# Nanobody designs against a BolA family transcriptional regulator

Target, a BolA family transcriptional regulator from Gammaproteobacteria: MDPQQIEAILNDNLPLSFVKADGDGSHFQVIAVGDCFDGVSRIKKQKMIYGPLQEHISSGALHALTIKTFTEAQWQKDKKLMFPDLG

Starting nanobody, numbered sequentially along the chain: QVQLAETGGGLVQPGGARTLSCAASESTFRYLDMGWYRQAPGKPRELVAEIEIGGTTYYGDSLKGRFTISRDNAANTVNLQMNNLAPEDTALYYCNALLIVDYRLYEYWGQGTQVTVSS

Computed backbone of the complex, before any changes:
């Protein structure tokens, strides 16, 4: 399973404005942005991401997943704090 | 490069209070979501509290009201205030940090600090 497959599954199942997946074939990391996360508990957000991916977790195609979610407002507000000037 | 150092563990009497602190590298601290997880013997690791870069906090369902997470930017630490401790709170407490750089998410864990509520 590759990061682009994860992105496609999540986009197909959740109304996201942005998704970015990365990984090394065993562990994957996901950033997901969408107002579907507004007012939602942390546990519910985890279930919203894991649900569409559950078949691949069960089959062993996806082993481990670290998740960070944003609403659109949080994304716009926090972008300047999350992308340090590396130059 | 994120290095996490937990302090504040130890023995506590039932009903007591304790503050755990997690120090992060000065150069990365302001970019971190940080939090606390715990693992009791024979149980899965569970979320205790998390504080995001922007200050939003989350708590584990069974822990809200007794535990408070806060961010101390002057000390480059995230603190967990634990009140009214009970034997059920005995666990190894881990600091956790998430860093986003260039649209990639990195996760870091501390070594853990033991909190034991006397039984």
């Amino acid at each position: 399973m590759d990061p682009q497959q994860i992105e496609a599954i999540l986009n197909d199942n959740l109304p996201l404005s942005f998704v970015k997946a990365d990984g090394d074939g065993s562990h994957f990391q996901v950033i997901a942005v969408g107002d579907c996360f507004d007012g939602v508990s942390r546990i519910k957000k985890q279930k919203m991401i894991y649900g569409p991916l559950q078949e691949h977790i069960s089959s062993g195609a996806l082993h481990a997943l670290t998740i960070k979610t944003f609403t659109e407002a949080q994304w716009q507000k926090d972008k300047k704090l999350m992308f340090p000037d590396l130059g | 490069q994120v290095q996490l150092a937990e302090t504040g563990g130890g023995l506590v009497q039932p009903g007591g209070a304790r503050t755990l602190s997690c120090a992060a590298s000065e150069s990365t601290f302001r970019y971190l979501d940080m939090g606390w997880y715990r693992q009791a013997p024979g149980k899965p690791r569970e979320l205790v509290a998390e504080i995001e870069i922007g200050g939003t906090t989350y708590y584990g369902d069974s822990l809200k009201g007794r535990f408070t997470i806060s961010r101390d930017n002057a000390a480059n630490t995230v603190n967990l205030q634990m009140n009214n401790l009970a034997p059920e709170d005995t666990a190894l407490y881990y600091c956790n940090a998430l860093l986003i750089v260039d649209y990639r998410l990195y996760e870091y864990w501390g070594q853990g600090t033991q909190v034991t509520v006397s039984s």

All structures and binding effects here are computed rather than measured, and they may be mistaken.

1. Asp33Glu, in the binder's CDR1, is computed to be unfavorable. In the starting design, Asp33 forms a salt bridge with Lys68 on a strand of the target, while the variant cannot be placed on the target with confidence. Glutamate keeps the charge but adds a methylene, which suggests that the position of the carboxylate matters as well as its charge. The starting design remains the current lead.

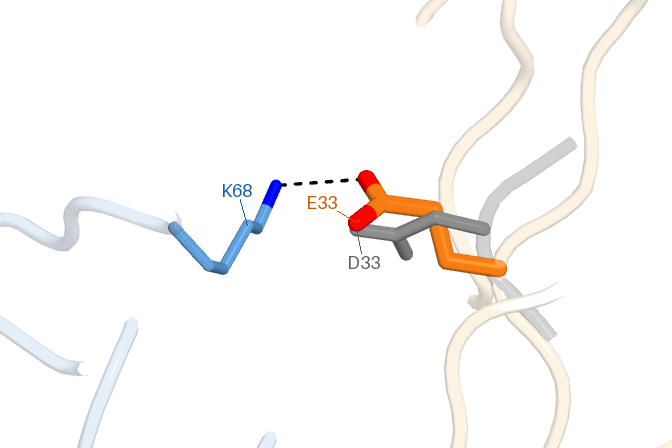
Asp33Glu beside target Lys68, with the old side chain in gray, the new one in orange and target residues in blue. Throughout, dashed lines are the polar contacts of just the one model drawn; the text goes by what most predictions agree on, which may be fewer bonds.

2. Glu52Gln/Leu105Glu is expected to reduce affinity sharply. Glu52 in CDR2 also forms a salt bridge with target Lys68, and Leu105 in CDR3 lies across the target's strands at Gln29, Ile31, Thr66 and Lys68. The variant, which has no reliable binding pose, neutralizes the first residue and puts a charge in place of the second's hydrophobic packing. Either change could be responsible, and neither is kept.

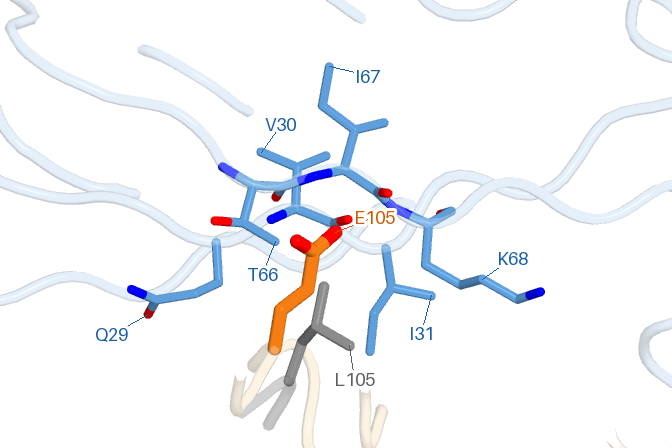
Leu105Glu overlaid on the earlier pose, with target Gln29, Val30, Ile31, Thr66, Ile67 and Lys68.

3. With Asp33Trp/Tyr58Arg, the nanobody is far less likely to bind, by the model. Tryptophan cannot replace the salt bridge from Asp33 to target Lys68. Tyr58 in CDR2 rests against Arg42 and hydrogen-bonds to Lys45, both on a target helix, so an arginine here would face positive charges. No dependable complex emerges to separate these explanations, and the current lead stands.

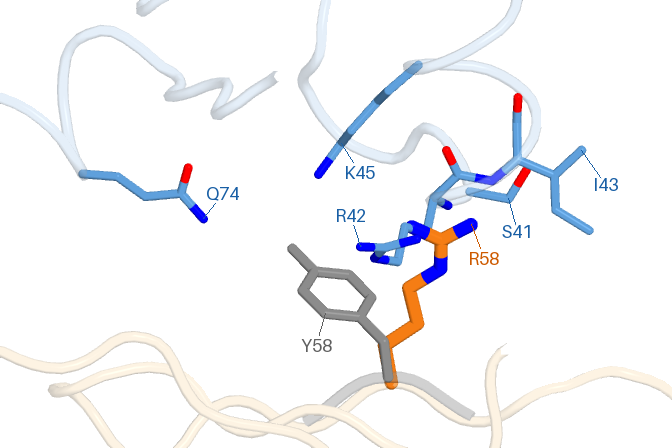
Tyr58Arg superimposed on the earlier pose, near target Ser41, Arg42, Ile43, Lys45 and Gln74.

4. The pair Tyr58Phe/Tyr103Pro is computed to be unfavorable. Phenylalanine at 58 lacks the hydroxyl for a hydrogen bond to target Lys45. Tyr103 in CDR3 sits among the target's aromatic Phe18, Trp75 and Phe83, where proline would offer much less surface and also constrain the loop's backbone. The variant's placement is uncertain, the cost of each change is unknown, and both tyrosines stay.

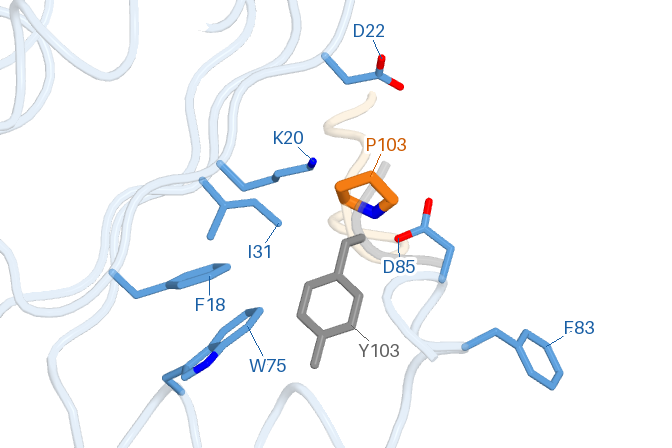
Tyr103Pro with target Phe18, Lys20, Asp22, Ile31, Trp75, Phe83 and Asp85.

5. Val101Ala leaves predicted affinity about the same. Val101 in CDR3 only grazes target Met82 and Leu86, and alanine makes similarly light contact with Met82 and Phe83. The position appears to lie at the edge of the interface, where trimming a side chain costs little. The current lead keeps its valine.

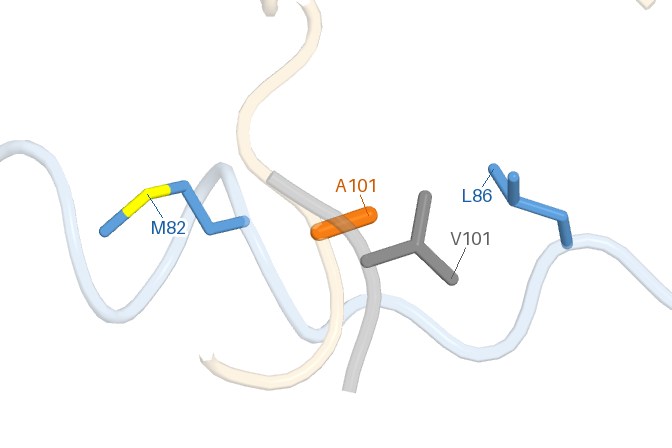
Val101Ala next to target Met82 and Leu86.

6. Arg30Ile/Ile53Leu/Tyr103Phe is expected to enhance affinity. Arg30 in CDR1 has no persistent contact with the target, whereas isoleucine packs against Met82 on a helix. In CDR2, packing of Ile53 on target Leu81 gives way to a light touch of leucine on Asp78 and Leu81. Phe103 retains the tyrosine's aromatic partners, so the hydroxyl seems dispensable. Binder Leu32 also gains packing on target Lys68 and Phe70, and Asp33 on Lys68. Closer hydrophobic contact from CDR1 is a plausible reason for the gain, though no single change can be credited. This variant becomes the current lead.

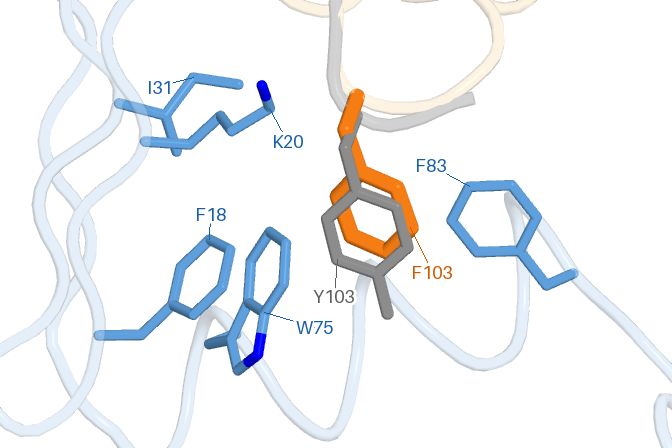
Tyr103Phe among target Phe18, Lys20, Ile31, Trp75 and Phe83.

7. Leu32Gln/Ile100Asn is computed to be strongly unfavorable. In the current lead, Leu32 contacts target Lys68, Phe70 and Met82, and Ile100 in CDR3 also leans on Met82. Both become polar amides, and the model no longer settles on a complex. Burying an amide without a hydrogen-bond partner is costly, which may explain the result on this largely nonpolar surface. Both changes are dropped.

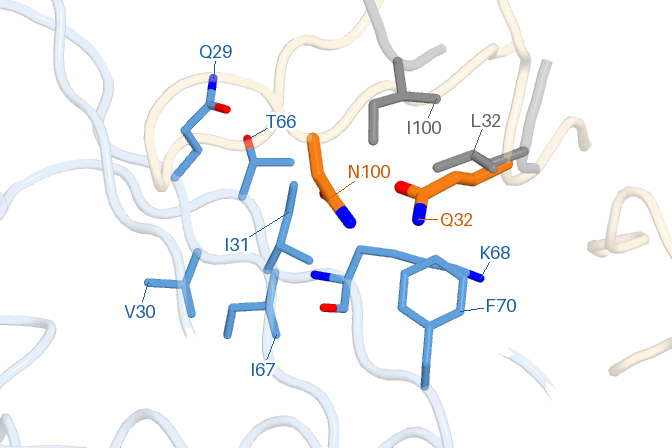
Ile100Asn and Leu32Gln laid onto the earlier pose, with target Gln29, Val30, Ile31, Thr66, Ile67, Lys68 and Phe70.

8. By the model, Ile30Leu/Leu98Trp is much less likely to bind. Ile30 packs against target Met82 and Leu98 in CDR3 against Lys68, but the variant has no trustworthy pose. The first change only moves a branch point, while the second brings a bulky indole toward a lysine already surrounded by binder side chains. Crowding is a reasonable guess, although the change at 30 may contribute. The current lead is unchanged.

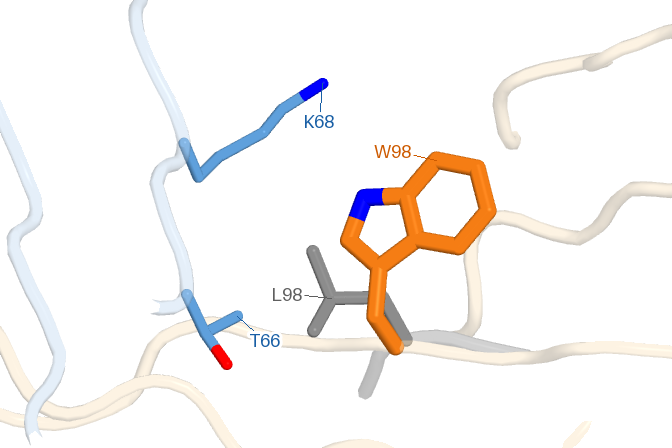
Leu98Trp placed on the earlier pose, beside target Thr66 and Lys68.

9. Leu98Lys is computed to be favorable. The side chain trades packing on target Lys68 for packing on Thr66, and its positive charge comes close to Arg42, which would ordinarily be a penalty. Elsewhere, binder Ile100 gains contact with target Ile31 and Phe70, and Arg104 with Asp22. Leu32 loses Phe70, and Leu105 loses a backbone hydrogen bond to Gln29. The benefit may come from CDR3 settling differently on the strands, since the lysine's own contacts do not clearly explain it. Lys98 is carried forward in the current lead.

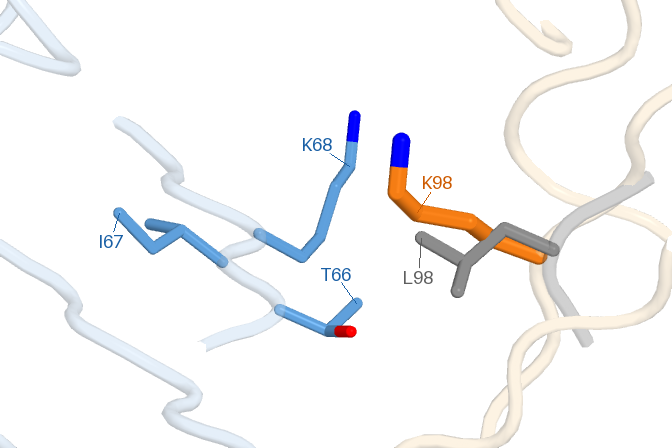
Leu98Lys with target Thr66, Ile67 and Lys68.

10. A large reduction in affinity is expected for Leu32Tyr/Tyr58Glu/Arg104Asn. Leu32 fits against target Lys68 and Met82, where tyrosine may be too large. Tyr58 packs on target Arg42, and glutamate would offer a complementary charge but give up the ring. Arg104 in CDR3 lies against target Asp22, and asparagine is both shorter and uncharged. With no credible pose, the loss cannot be assigned among them, and none is adopted.

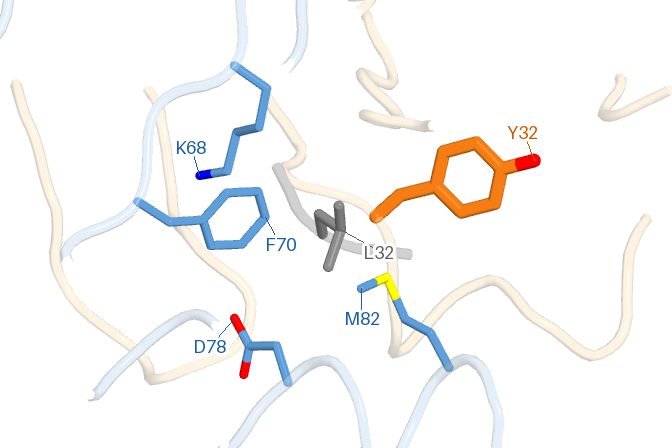
Leu32Tyr overlaid on the earlier pose, near target Lys68, Phe70, Asp78 and Met82.

11. Glu50Tyr/Leu105Trp makes binding far less likely, by the model. Glu50 in CDR2 forms a salt bridge with target Arg42, which tyrosine cannot reproduce. Leu105 spans target Gln29, Ile31, Thr66, Ile67 and Lys68, and tryptophan, though also hydrophobic, may not fit the same space. The variant's position on the target is unresolved, so either or both may be at fault. The current lead stays.

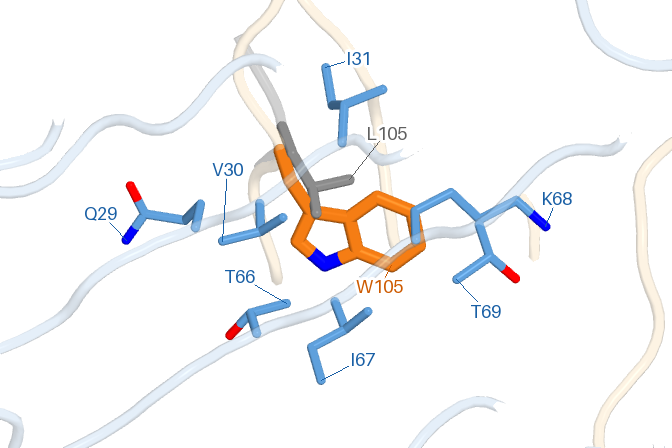
Leu105Trp superimposed on the earlier pose, with target Gln29, Val30, Ile31, Thr66, Ile67, Lys68 and Thr69.

12. On its own, Asp33Gln is computed to be very unfavorable. Asp33 both packs against target Lys68 and pairs with its charge, and with glutamine no convincing complex is found. Glutamine is longer and neutral, and the longer but still acidic glutamate also lost ground in the starting design. Together these results suggest that the site needs both the charge and the short reach of aspartate, which is retained.

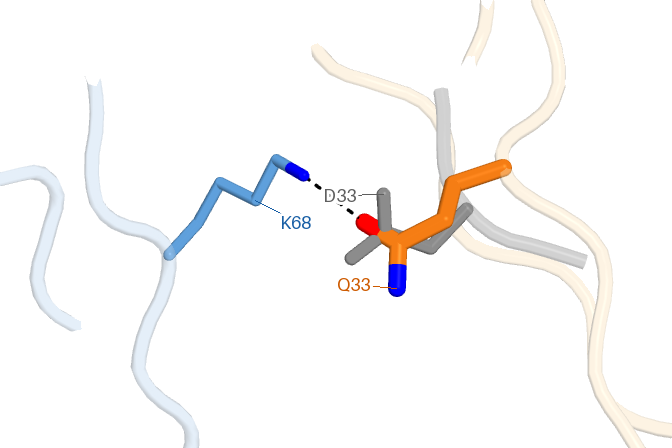
Asp33Gln beside target Lys68.

13. Lys98Thr/Val101His is expected to lower affinity substantially. Threonine removes the like charge near target Arg42 but may be too short to preserve the packing of Lys98 on Thr66. Val101 just brushes target Phe83, and its earlier tolerance of alanine does not show that a larger, polar histidine fits. The model yields no firm placement, and relieving the apparent repulsion is not enough to make this pair favorable. Neither change is kept.

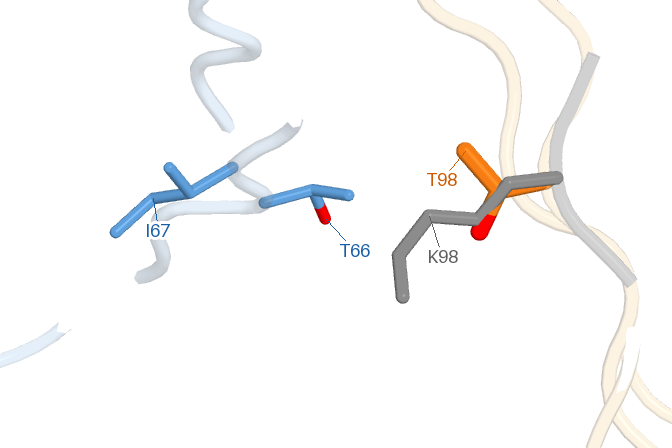
Lys98Thr laid onto the earlier pose, next to target Thr66 and Ile67.

14. The Leu99Val/Arg104Lys variant is more likely to bind, by the model. Neither leucine nor valine at CDR3 position 99 makes lasting contact with the target. Lys104 packs on target Asp22 as arginine did, keeping a positive charge by that acidic residue. Binder Leu32 regains target Phe70, while Phe103 loses Phe18. These small shifts do not clearly account for the improvement, which could involve the loop's conformation. Both changes enter the current lead.

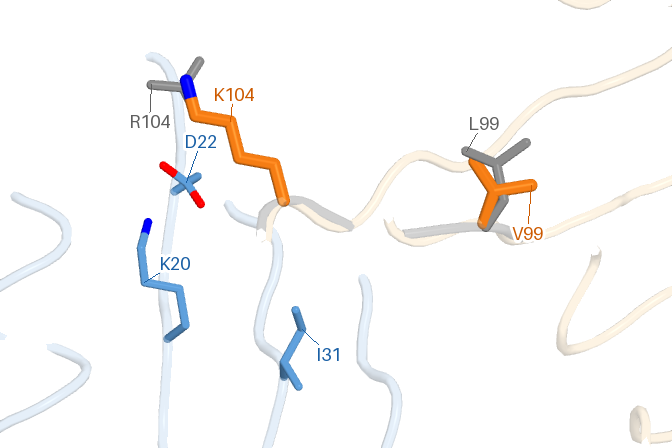
Arg104Lys and Leu99Val, with target Lys20, Asp22 and Ile31.

15. Phe103Gly is expected to reduce affinity greatly. Phe103 nestles against target Trp75, Phe83 and Leu86, and without it the pose becomes unreliable. Glycine removes the whole side chain and makes the backbone more flexible. Because this is the only change, it shows that the prediction depends heavily on position 103, probably through a ring that covers the target's hydrophobic patch. Phe103 stays.

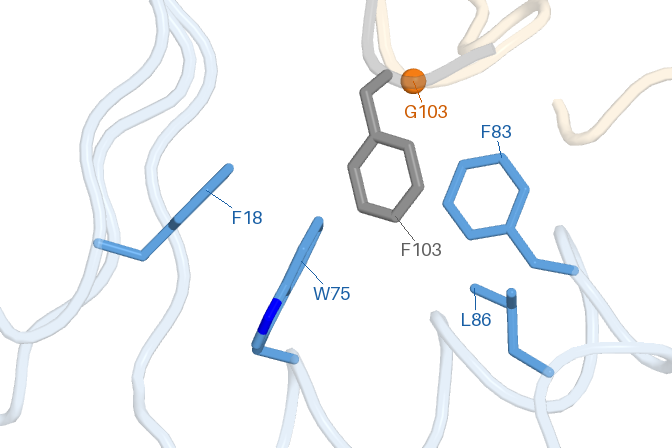
Phe103Gly placed on the earlier pose, with target Phe18, Trp75, Phe83 and Leu86.

16. Leu53Phe/Lys98Glu is computed to be highly unfavorable. Leu53 only skims target Asp78 and Leu81, and a phenyl ring could crowd that helix. Lys98 packs on target Thr66, and glutamate might seem better suited to a site near Arg42. However, it would add another acid to a binder face already carrying Asp33, Glu50 and Glu52. No well-defined complex is predicted, so both explanations are tentative, and the current lead holds.

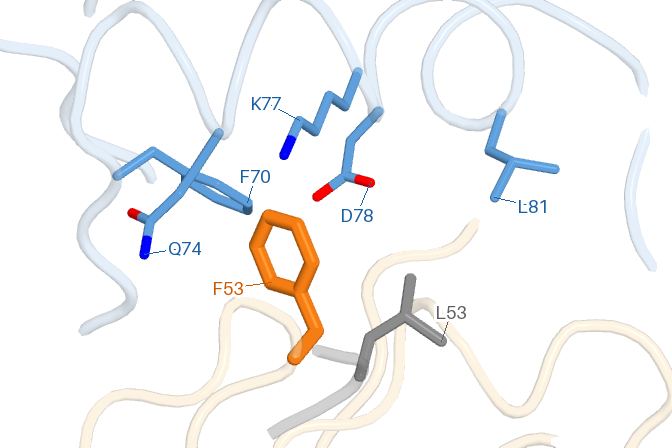
Leu53Phe near target Phe70, Gln74, Lys77, Asp78 and Leu81.

17. For Lys98Val/Phe103Asp, the model makes binding much less likely. Valine shortens the side chain that reaches target Thr66, and aspartate puts a charge where Phe103 meets Trp75, Phe83 and Leu86. The variant finds no secure pose. Given the glycine result, losing the ring could be sufficient, so little can be concluded about valine at 98. Both changes are set aside.

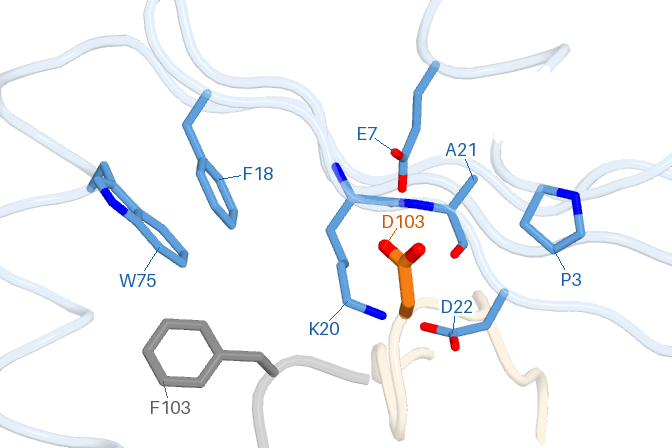
Phe103Asp overlaid on the earlier pose, with target Pro3, Glu7, Phe18, Lys20, Ala21, Asp22 and Trp75.

The best design is variant 14, which carries Arg30Ile/Ile53Leu/Leu98Lys/Leu99Val/Tyr103Phe/Arg104Lys. It is far more likely to bind than the starting design, by the model, and its interface is predicted with confidence.

Final sequence: QVQLAETGGGLVQPGGARTLSCAASESTFIYLDMGWYRQAPGKPRELVAEIELGGTTYYGDSLKGRFTISRDNAANTVNLQMNNLAPEDTALYYCNAKVIVDFKLYEYWGQGTQVTVSS

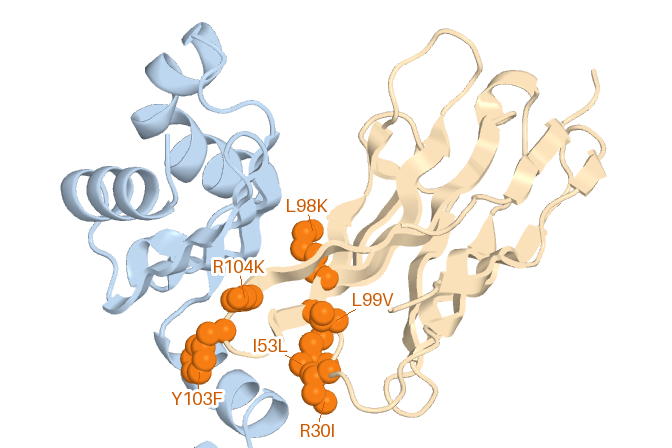
The final complex, with the target in pale blue, the binder in pale orange and side chains that differ from the start as orange spheres.

Against this target, the predictions favor well-placed acids facing its basic residues. Binder Asp33 and Glu52 pair with target Lys68, and position 33 prefers aspartate even to glutamate. Target Arg42 takes a salt bridge from Glu50, a hydrogen bond from framework Tyr37, and packing from framework Leu47 and CDR2 Tyr58.

On the neighboring nonpolar surface, they favor an aromatic ring at binder position 103 against target Trp75, Phe83 and Leu86, with medium-sized aliphatic residues nearby. Ile30, Leu32 and Ile100 gather around target Met82, the latter two also reaching Phe70, while Leu105 covers the strands around Ile31 and Thr66. Target Thr66 also receives packing from Lys98 and a hydrogen bond from Glu107, and binder Lys104 lies against target Asp22. Lysine is favored over leucine at 98, for reasons that remain unclear.

The predictions argue most directly against lengthening or neutralizing Asp33 and against removing the side chain at 103. They also disfavor polar or bulky replacements at 32 and 105, a polar residue at 100, and loss of the acids at 50 and 52, although those changes appear only in combinations and their individual costs remain uncertain.